# Variants of an antibody Fv modelled against Peroxisomal protein 2

The starting design was an antibody Fv set against a largely helical surface of Peroxisomal protein 2 from Schizosaccharomyces pombe. All structures and changes in binding described here were predicted, not measured.

Target: MTHNTMLQRFNGLLEPTHLYIVSVVAYSACNRPDKISGIAKEAMEHVGPSIYPKLREALVKSSPLVGFPRTINSLREMTTNIPPPFPDEFARAADADIDTGKRGKIYFEKTYGKVTQRVLRSMQSSSLDLANIALDYAYGKVLSFNEVVSPLETSLMIIAALVPQDVNPQLRGHLKGALNHGATKEQVMSARNIALEISKECGIQFKGDIETL

Starting design: VH: EVQLVQSGAEVKKPGSSVKVSCKASGYRFSNYAISWVRQAPGQGLEWMGVIIPIGGAANYAQKFQGRVTITADESTSTAYMELSSLRSEDTAVYYCARDNYWGYWYFDYWGQGTLVTVSS VL: NFMLTQPHSVSESPGKTVTISCTRSSGSIDDNYVQWYQQRPGSAPTTVIYEDNQRPSGVPDRFSGSIDSSSNSASLTISGLKTEDEADYYCQSYDTSNHEWVFGGGTKLTVL

Backbone model:
Amino acid sequence: MTHNTMLQRFNGLLEPTHLYIVSVVAYSACNRPDKISGIAKEAMEHVGPSIYPKLREALVKSSPLVGFPRTINSLREMTTNIPPPFPDEFARAADADIDTGKRGKIYFEKTYGKVTQRVLRSMQSSSLDLANIALDYAYGKVLSFNEVVSPLETSLMIIAALVPQDVNPQLRGHLKGALNHGATKEQVMSARNIALEISKECGIQFKGDIETL
Amino acid sequence: EVQLVQSGAEVKKPGSSVKVSCKASGYRFSNYAISWVRQAPGQGLEWMGVIIPIGGAANYAQKFQGRVTITADESTSTAYMELSSLRSEDTAVYYCARDNYWGYWYFDYWGQGTLVTVSS
Amino acid sequence: NFMLTQPHSVSESPGKTVTISCTRSSGSIDDNYVQWYQQRPGSAPTTVIYEDNQRPSGVPDRFSGSIDSSSNSASLTISGLKTEDEADYYCQSYDTSNHEWVFGGGTKLTVL
Repeated sequence: MTHNTMLQRFNGLLEPTHLYIVSVVAYSACNRPDKISGIAKEAMEHVGPSIYPKLREALVKSSPLVGFPRTINSLREMTTNIPPPFPDEFARAADADIDTGKRGKIYFEKTYGKVTQRVLRSMQSSSLDLANIALDYAYGKVLSFNEVVSPLETSLMIIAALVPQDVNPQLRGHLKGALNHGATKEQVMSARNIALEISKECGIQFKGDIETL
Repeated sequence: EVQLVQSGAEVKKPGSSVKVSCKASGYRFSNYAISWVRQAPGQGLEWMGVIIPIGGAANYAQKFQGRVTITADESTSTAYMELSSLRSEDTAVYYCARDNYWGYWYFDYWGQGTLVTVSS
Repeated sequence: NFMLTQPHSVSESPGKTVTISCTRSSGSIDDNYVQWYQQRPGSAPTTVIYEDNQRPSGVPDRFSGSIDSSSNSASLTISGLKTEDEADYYCQSYDTSNHEWVFGGGTKLTVL
């Protein structure tokens, strides 16, 4: 490698916490769990131990996008090779007392804005169950929980998860959605470009250009 | 260098059908929908329907339901619009347009148009 | 099942400003984004405004779009009019209930 660290490799593109979130999720989406522990170690050395629960939560949040098998392997690599600096907890324990379905609907509406109903209908036209699972599970239980990984950080994570999958329509929606959750255009494009570089390193073959803002 | 290139002008008799093609280039065909819009002489724009190439899902304007069929062939990056039971009122320029579906919805590129004349 | 009503024609002198209205008949103009298309004689339409007020690359900043919720309308404003702006202009929005794109009736802009 011409660079030893993620910070050196992607100098100035994102702040360190965002860079490490994007990096671990992009490698996880590429099925490269073997890369996760090195990035987590660098993140702890540079940012401190408080980043470890953020990286774990970012990987957990990526599971509706990346899939459980790759997420399980990525989390195992991190926790097996780097001792957690804090005891693990049920981050969503308080969710038992709230309407997560309503939280997820609000989050979905903020992501898609005026085209919310059209996106929802597009999923429903193929499967009513998928549309409900997306709203209730992916958005309700997973993505709209923002006490550990913020809405902005979540949006950058989503971009990192989608780029390796070569799904331009859904990526297009989340590039715009990241702006709606407070990311700058520069942050969005940096997350996309970092994930694209990681995908190329991992040998991902794209059928055409990857969407931009 | 996104391009939508449509088939040539056609003259048709009432009661027949017409099939207009729209060949796309400069982008991955499956990533965008194709809408069809017509414009009668001296009249405004009228949306006819759309095809999403993944799965071949089509949706039609109520006015054309039952007479229009929109299809796509991903292997040739070509969309087709077929209008049946033609009447003189169907004389129009027919356009295809690239429709940004999912997350964004608007037309960013248009074909050159195909004049269909329906006369006895 | 809504209509978008535009003035039939508008005219103005070079260098001046013109505003073309687009009024939605039922439901809210805010329910979906409004686009604006320019069509010169003998040509296909081109997009000059998308998502209410965004300009595609290459469209001069003298073109602007706005939404007025109180009058249930959208507007296309063209400042510093040039003779090349003489064209038909169409607004467009989406009917979520009927799953259809809706175009306004069009406005002929004459630059005298």

Residues were numbered sequentially along each chain. CDR-H3 lay centrally, between the target helices bearing Arg118 and Arg172. CDR-H1 reached target Asp166, Asn168 and Glu211, while the VL loops met target residues from Lys114 to Arg121, along with Lys176.

## CDR-H3 and the VL loops

In step 1, VH tyrosine 104 to histidine with VL tryptophan 101 to tyrosine gave a far weaker predicted binder than the starting design. VH Tyr104 had rested against target Arg172 and Lys176, and VL Trp101 against target Arg118. The variant could not be placed reliably, and neither mutation could be blamed alone.

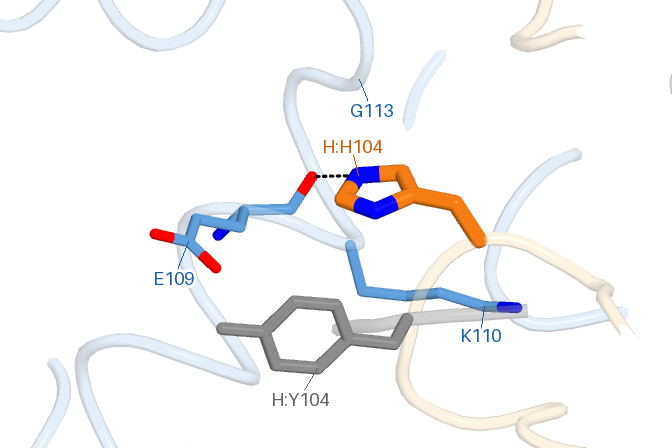
VH tyrosine 104 (gray) to histidine (orange), with the old binder overlaid on the new pose beside target Glu109, Lys110 and Gly113 (blue). In every panel, a dashed line is a polar contact in that particular model; the text goes by what most predictions agree on, which may be fewer bonds.

Introduced together in step 2, VH tryptophan 102 to glutamine, VH tyrosine 104 to histidine and VL tyrosine 94 to phenylalanine greatly impaired predicted binding. VH Trp102 had hydrogen-bonded to target Tyr112 amid Val119, Ser122, Pro169 and Gln170, and VL Tyr94 had touched target Arg118. Lost aromatic packing was a plausible cause, but no dependable pose emerged.

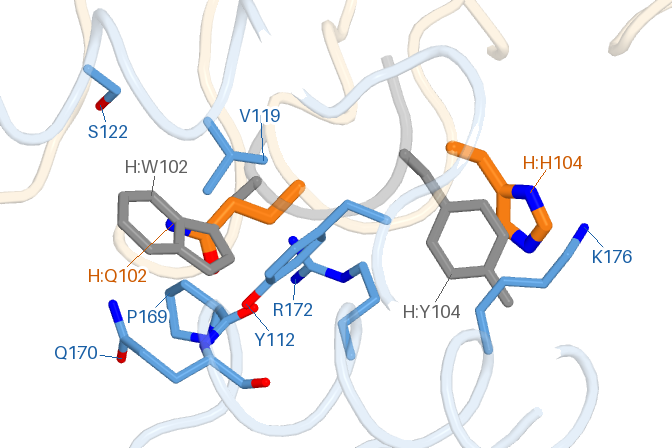
VH tryptophan 102 to glutamine and tyrosine 104 to histidine, with target Tyr112, Val119, Pro169, Arg172 and Lys176.

In step 3, VH glycine 103 to aspartate with VH tyrosine 104 to histidine was predicted to be highly detrimental. The glycine had grazed target Tyr112, Val115, Val119 and Gly173, perhaps leaving little room for a charged side chain. However, the pose was uncertain, and the histidine shared by all the variants so far was also suspect.

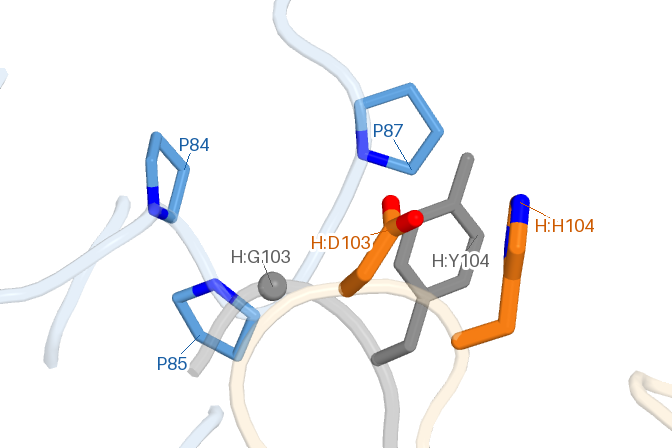
VH glycine 103 to aspartate and tyrosine 104 to histidine, with the old binder overlaid on the new pose beside target Pro84, Pro85 and Pro87.

The step 4 variant, VL tryptophan 101 to leucine, bound far more weakly in the model and had no well-defined placement. A broad indole ring can stack against arginine, and leucine probably could not support target Arg118 in the same way.

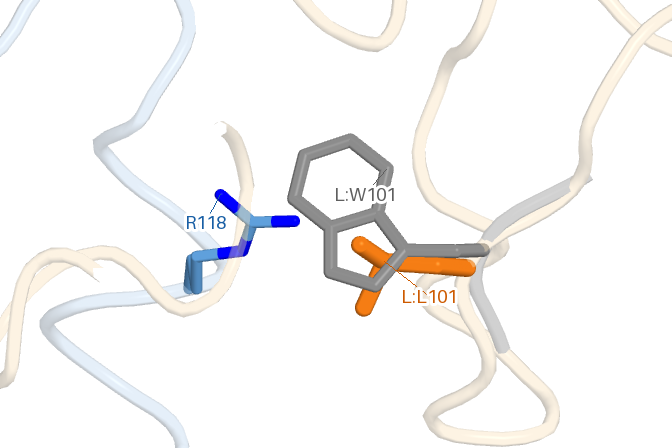
VL tryptophan 101 to leucine, with target Arg118.

Step 5, VL glutamate 51 to methionine, yielded a much weaker predicted binder. The glutamate had formed a salt bridge from CDR-L2 to target Lys176, which neutral methionine could not replace. This suggested that the charge pair mattered, although the new complex was too uncertain to inspect.

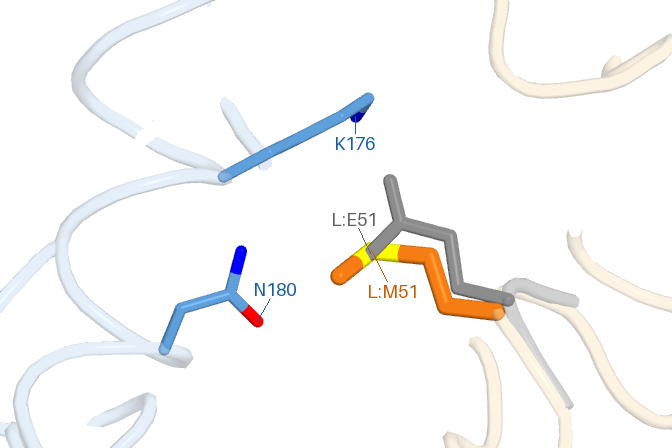
VL glutamate 51 to methionine, with the old binder overlaid on the new pose beside target Lys176 and Asn180.

## The VH loops around target Pro169 and Arg172

When introduced in step 6, VH asparagine 31 to aspartate greatly improved predicted binding, and this variant became the running best. The CDR-H1 residue kept its packing against target Asn168 and its backbone hydrogen bond with Arg172, and added a hydrogen bond to Asn168. VH Gly103 also gained a backbone hydrogen bond with target Lys176. The carboxylate, similar in size to the amide but a stronger acceptor, probably suited this polar, partly basic patch.

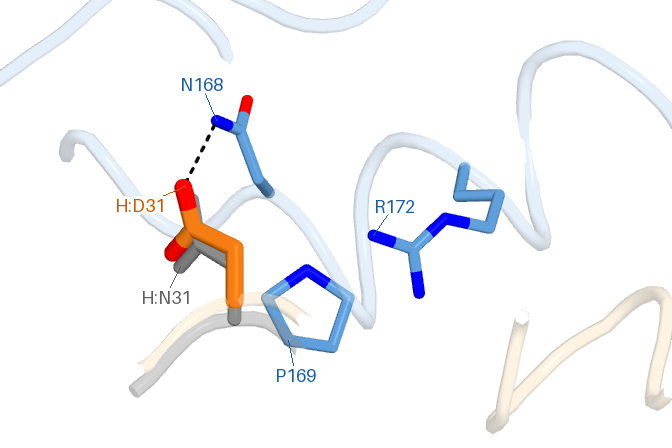
VH asparagine 31 to aspartate, with target Asn168, Pro169 and Arg172.

In step 7, VH asparagine 100 to tyrosine was predicted to be detrimental relative to the running best. The ring lay against target Arg172, which asparagine had only brushed. However, VH Asp31 lost its packing with target Asn168, VH Tyr32 its hydrogen bond to target Glu211, and VH Tyr101 exchanged target Pro169 for Ser122. The bulky ring appeared to disturb its neighbours.

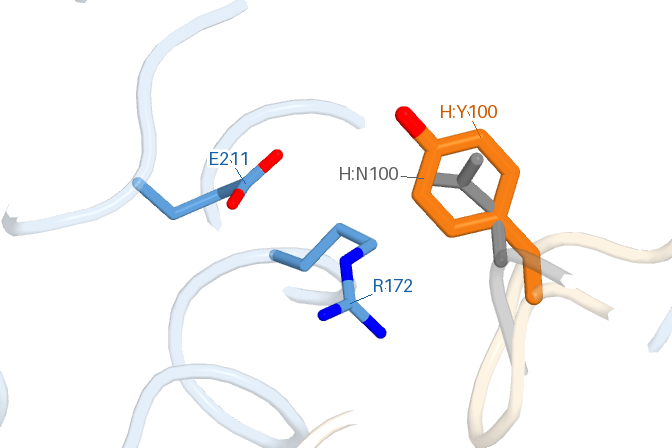
VH asparagine 100 to tyrosine, with target Arg172 and Glu211.

The step 8 variant, VH tyrosine 101 to lysine, was computed to bind far more weakly. Tyrosine had covered target Pro169 and made a backbone hydrogen bond with Arg172. No reliable pose resulted, but removing the ring and placing a positive charge near that arginine may both have contributed.

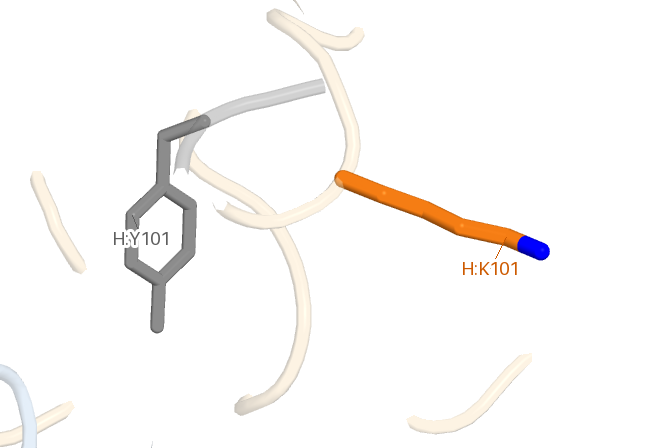
VH tyrosine 101 to lysine, with the old binder overlaid on the new pose and no target residue within drawing range.

Step 9, VH asparagine 100 to aspartate, produced a weaker predicted binder than the running best. Aspartate packed against target Arg172 and formed a salt bridge with it. Meanwhile, VH Tyr101 lost its backbone hydrogen bond with that arginine, and VH Trp102 lost its hydrogen bond to target Tyr112 and its packing against Ser122. These losses apparently outweighed the new charge pair.

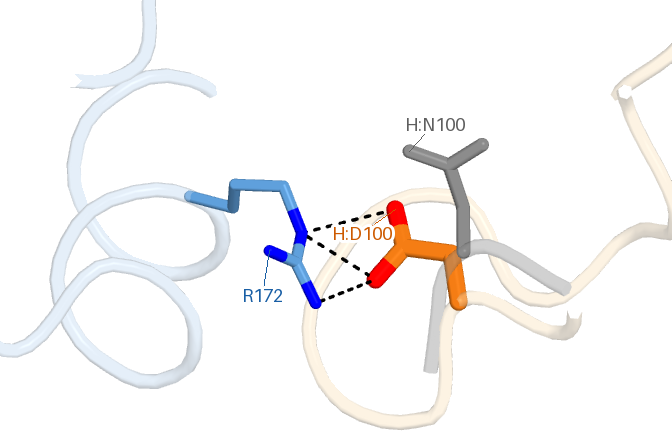
VH asparagine 100 to aspartate, with target Arg172.

Introduced in step 10, VH asparagine 100 to leucine improved predicted binding and was carried forward. Leucine also settled against target Arg172, but no contacts were lost, and VH Arg28 additionally reached target Gly208. A medium-sized nonpolar side chain seemed to fill the space without unsettling the surrounding loops.

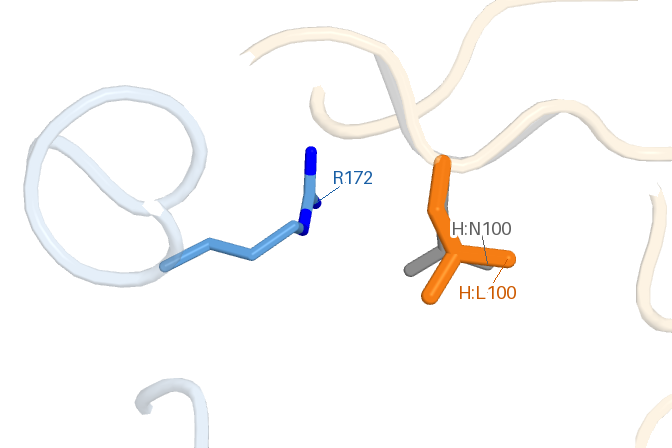
VH asparagine 100 to leucine, with target Arg172.

## CDR-H3 between target Arg118 and Pro169

In step 11, VH tryptophan 105 to methionine was predicted to be roughly neutral and was not retained. Methionine preserved packing against target Val115 and Arg118, though not Val119. Changes elsewhere may have balanced out: VH Asn59 gained a hydrogen bond to target Arg121, for example, while VL Tyr94 lost its packing against target Arg118. The indole thus appeared dispensable here.

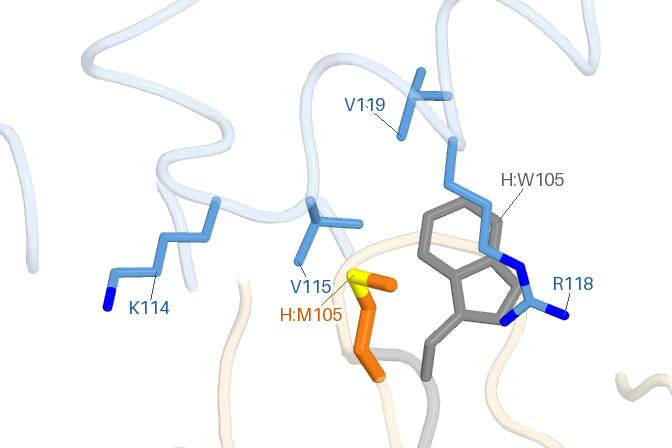
VH tryptophan 105 to methionine, with target Lys114, Val115, Arg118 and Val119.

The step 12 variant, VH tryptophan 105 to aspartate, bound more strongly in the model and became the running best. A salt bridge to target Arg118 replaced the ring's packing. VH Leu100 gained a backbone hydrogen bond with target Arg172 as VH Tyr101 lost its own, and VH Trp102 reached target Met123. VH Asp99 also paired with target Arg118, but had done so in steps 7, 9 and 11 without net benefit, so the new charge seemed the likelier cause.

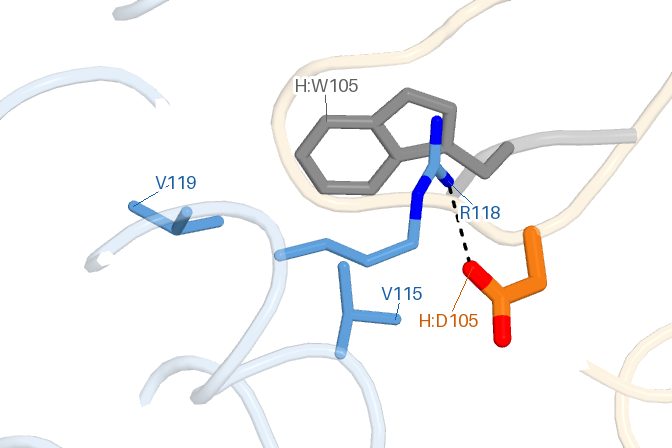
VH tryptophan 105 to aspartate, with target Val115, Arg118 and Val119.

Step 13, VH aspartate 105 to glutamine, gave a weaker predicted binder. The neutral amide only skimmed target Lys114, Val115 and Arg118, forfeiting the salt bridge. VH Leu100 also disengaged from target Arg172, and VH Tyr104 lost a backbone hydrogen bond with target Arg118. Polarity alone seemed no substitute for charge.

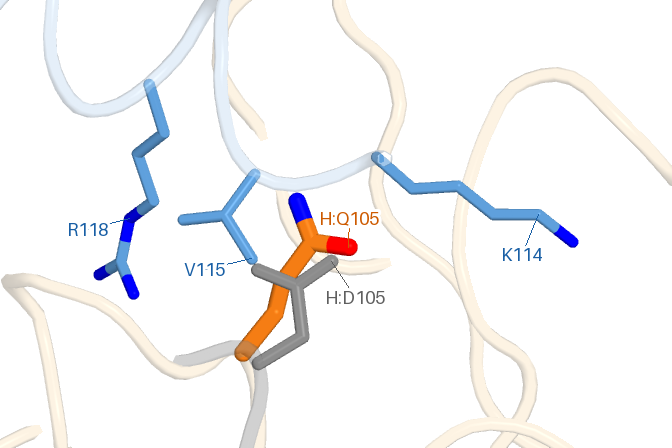
VH aspartate 105 to glutamine, with target Lys114, Val115 and Arg118.

When introduced in step 14, VH tyrosine 101 to glutamine impaired predicted binding. Glutamine made a backbone hydrogen bond with target Arg172 but no longer covered Pro169. VH Leu100 shifted from target Arg172 to Arg118, and VH Trp102 traded its hydrogen bond to target Tyr112 for packing. Together with the lysine variant, this suggested that the proline was better served by an aromatic ring.

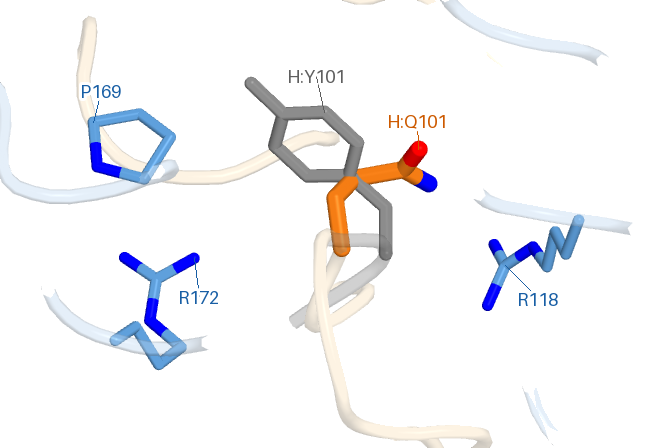
VH tyrosine 101 to glutamine, with target Arg118, Pro169 and Arg172.

## The interface as a whole

The best design of the series came from step 12 and combined VH asparagine 31 to aspartate, asparagine 100 to leucine and tryptophan 105 to aspartate. Its interface was modelled with confidence, and its predicted binding was far stronger than that of the start.

Final design: VH: EVQLVQSGAEVKKPGSSVKVSCKASGYRFSDYAISWVRQAPGQGLEWMGVIIPIGGAANYAQKFQGRVTITADESTSTAYMELSSLRSEDTAVYYCARDLYWGYDYFDYWGQGTLVTVSS VL: NFMLTQPHSVSESPGKTVTISCTRSSGSIDDNYVQWYQQRPGSAPTTVIYEDNQRPSGVPDRFSGSIDSSSNSASLTISGLKTEDEADYYCQSYDTSNHEWVFGGGTKLTVL

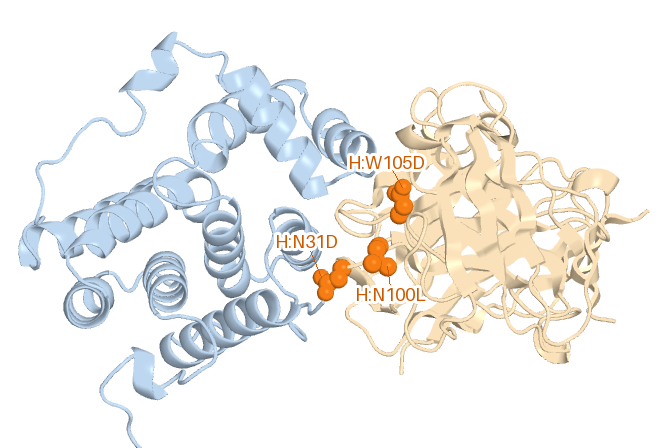
The final complex, with the target pale blue, the binder pale orange and side chains that differ from the start as orange spheres.

The predictions favored an aromatic centre flanked by well-placed acids. Carboxylates were preferred at VH 31, VH 105 and VL 51, facing target Asn168, Arg118 and Lys176 respectively. Packing was best supplied by VH Leu100 against target Arg172, VH Tyr101 against target Pro169 and VL Trp101 against target Arg118. VH Trp102, Gly103 and Tyr104 also appeared worth keeping, although they were changed only in combinations.

The predictions disfavored replacing the acids at VL 51 or VH 105 with neutral residues, removing the rings at VH 101 or VL 101, and placing tyrosine or aspartate at VH 100, where a closer contact came at the expense of neighbouring ones.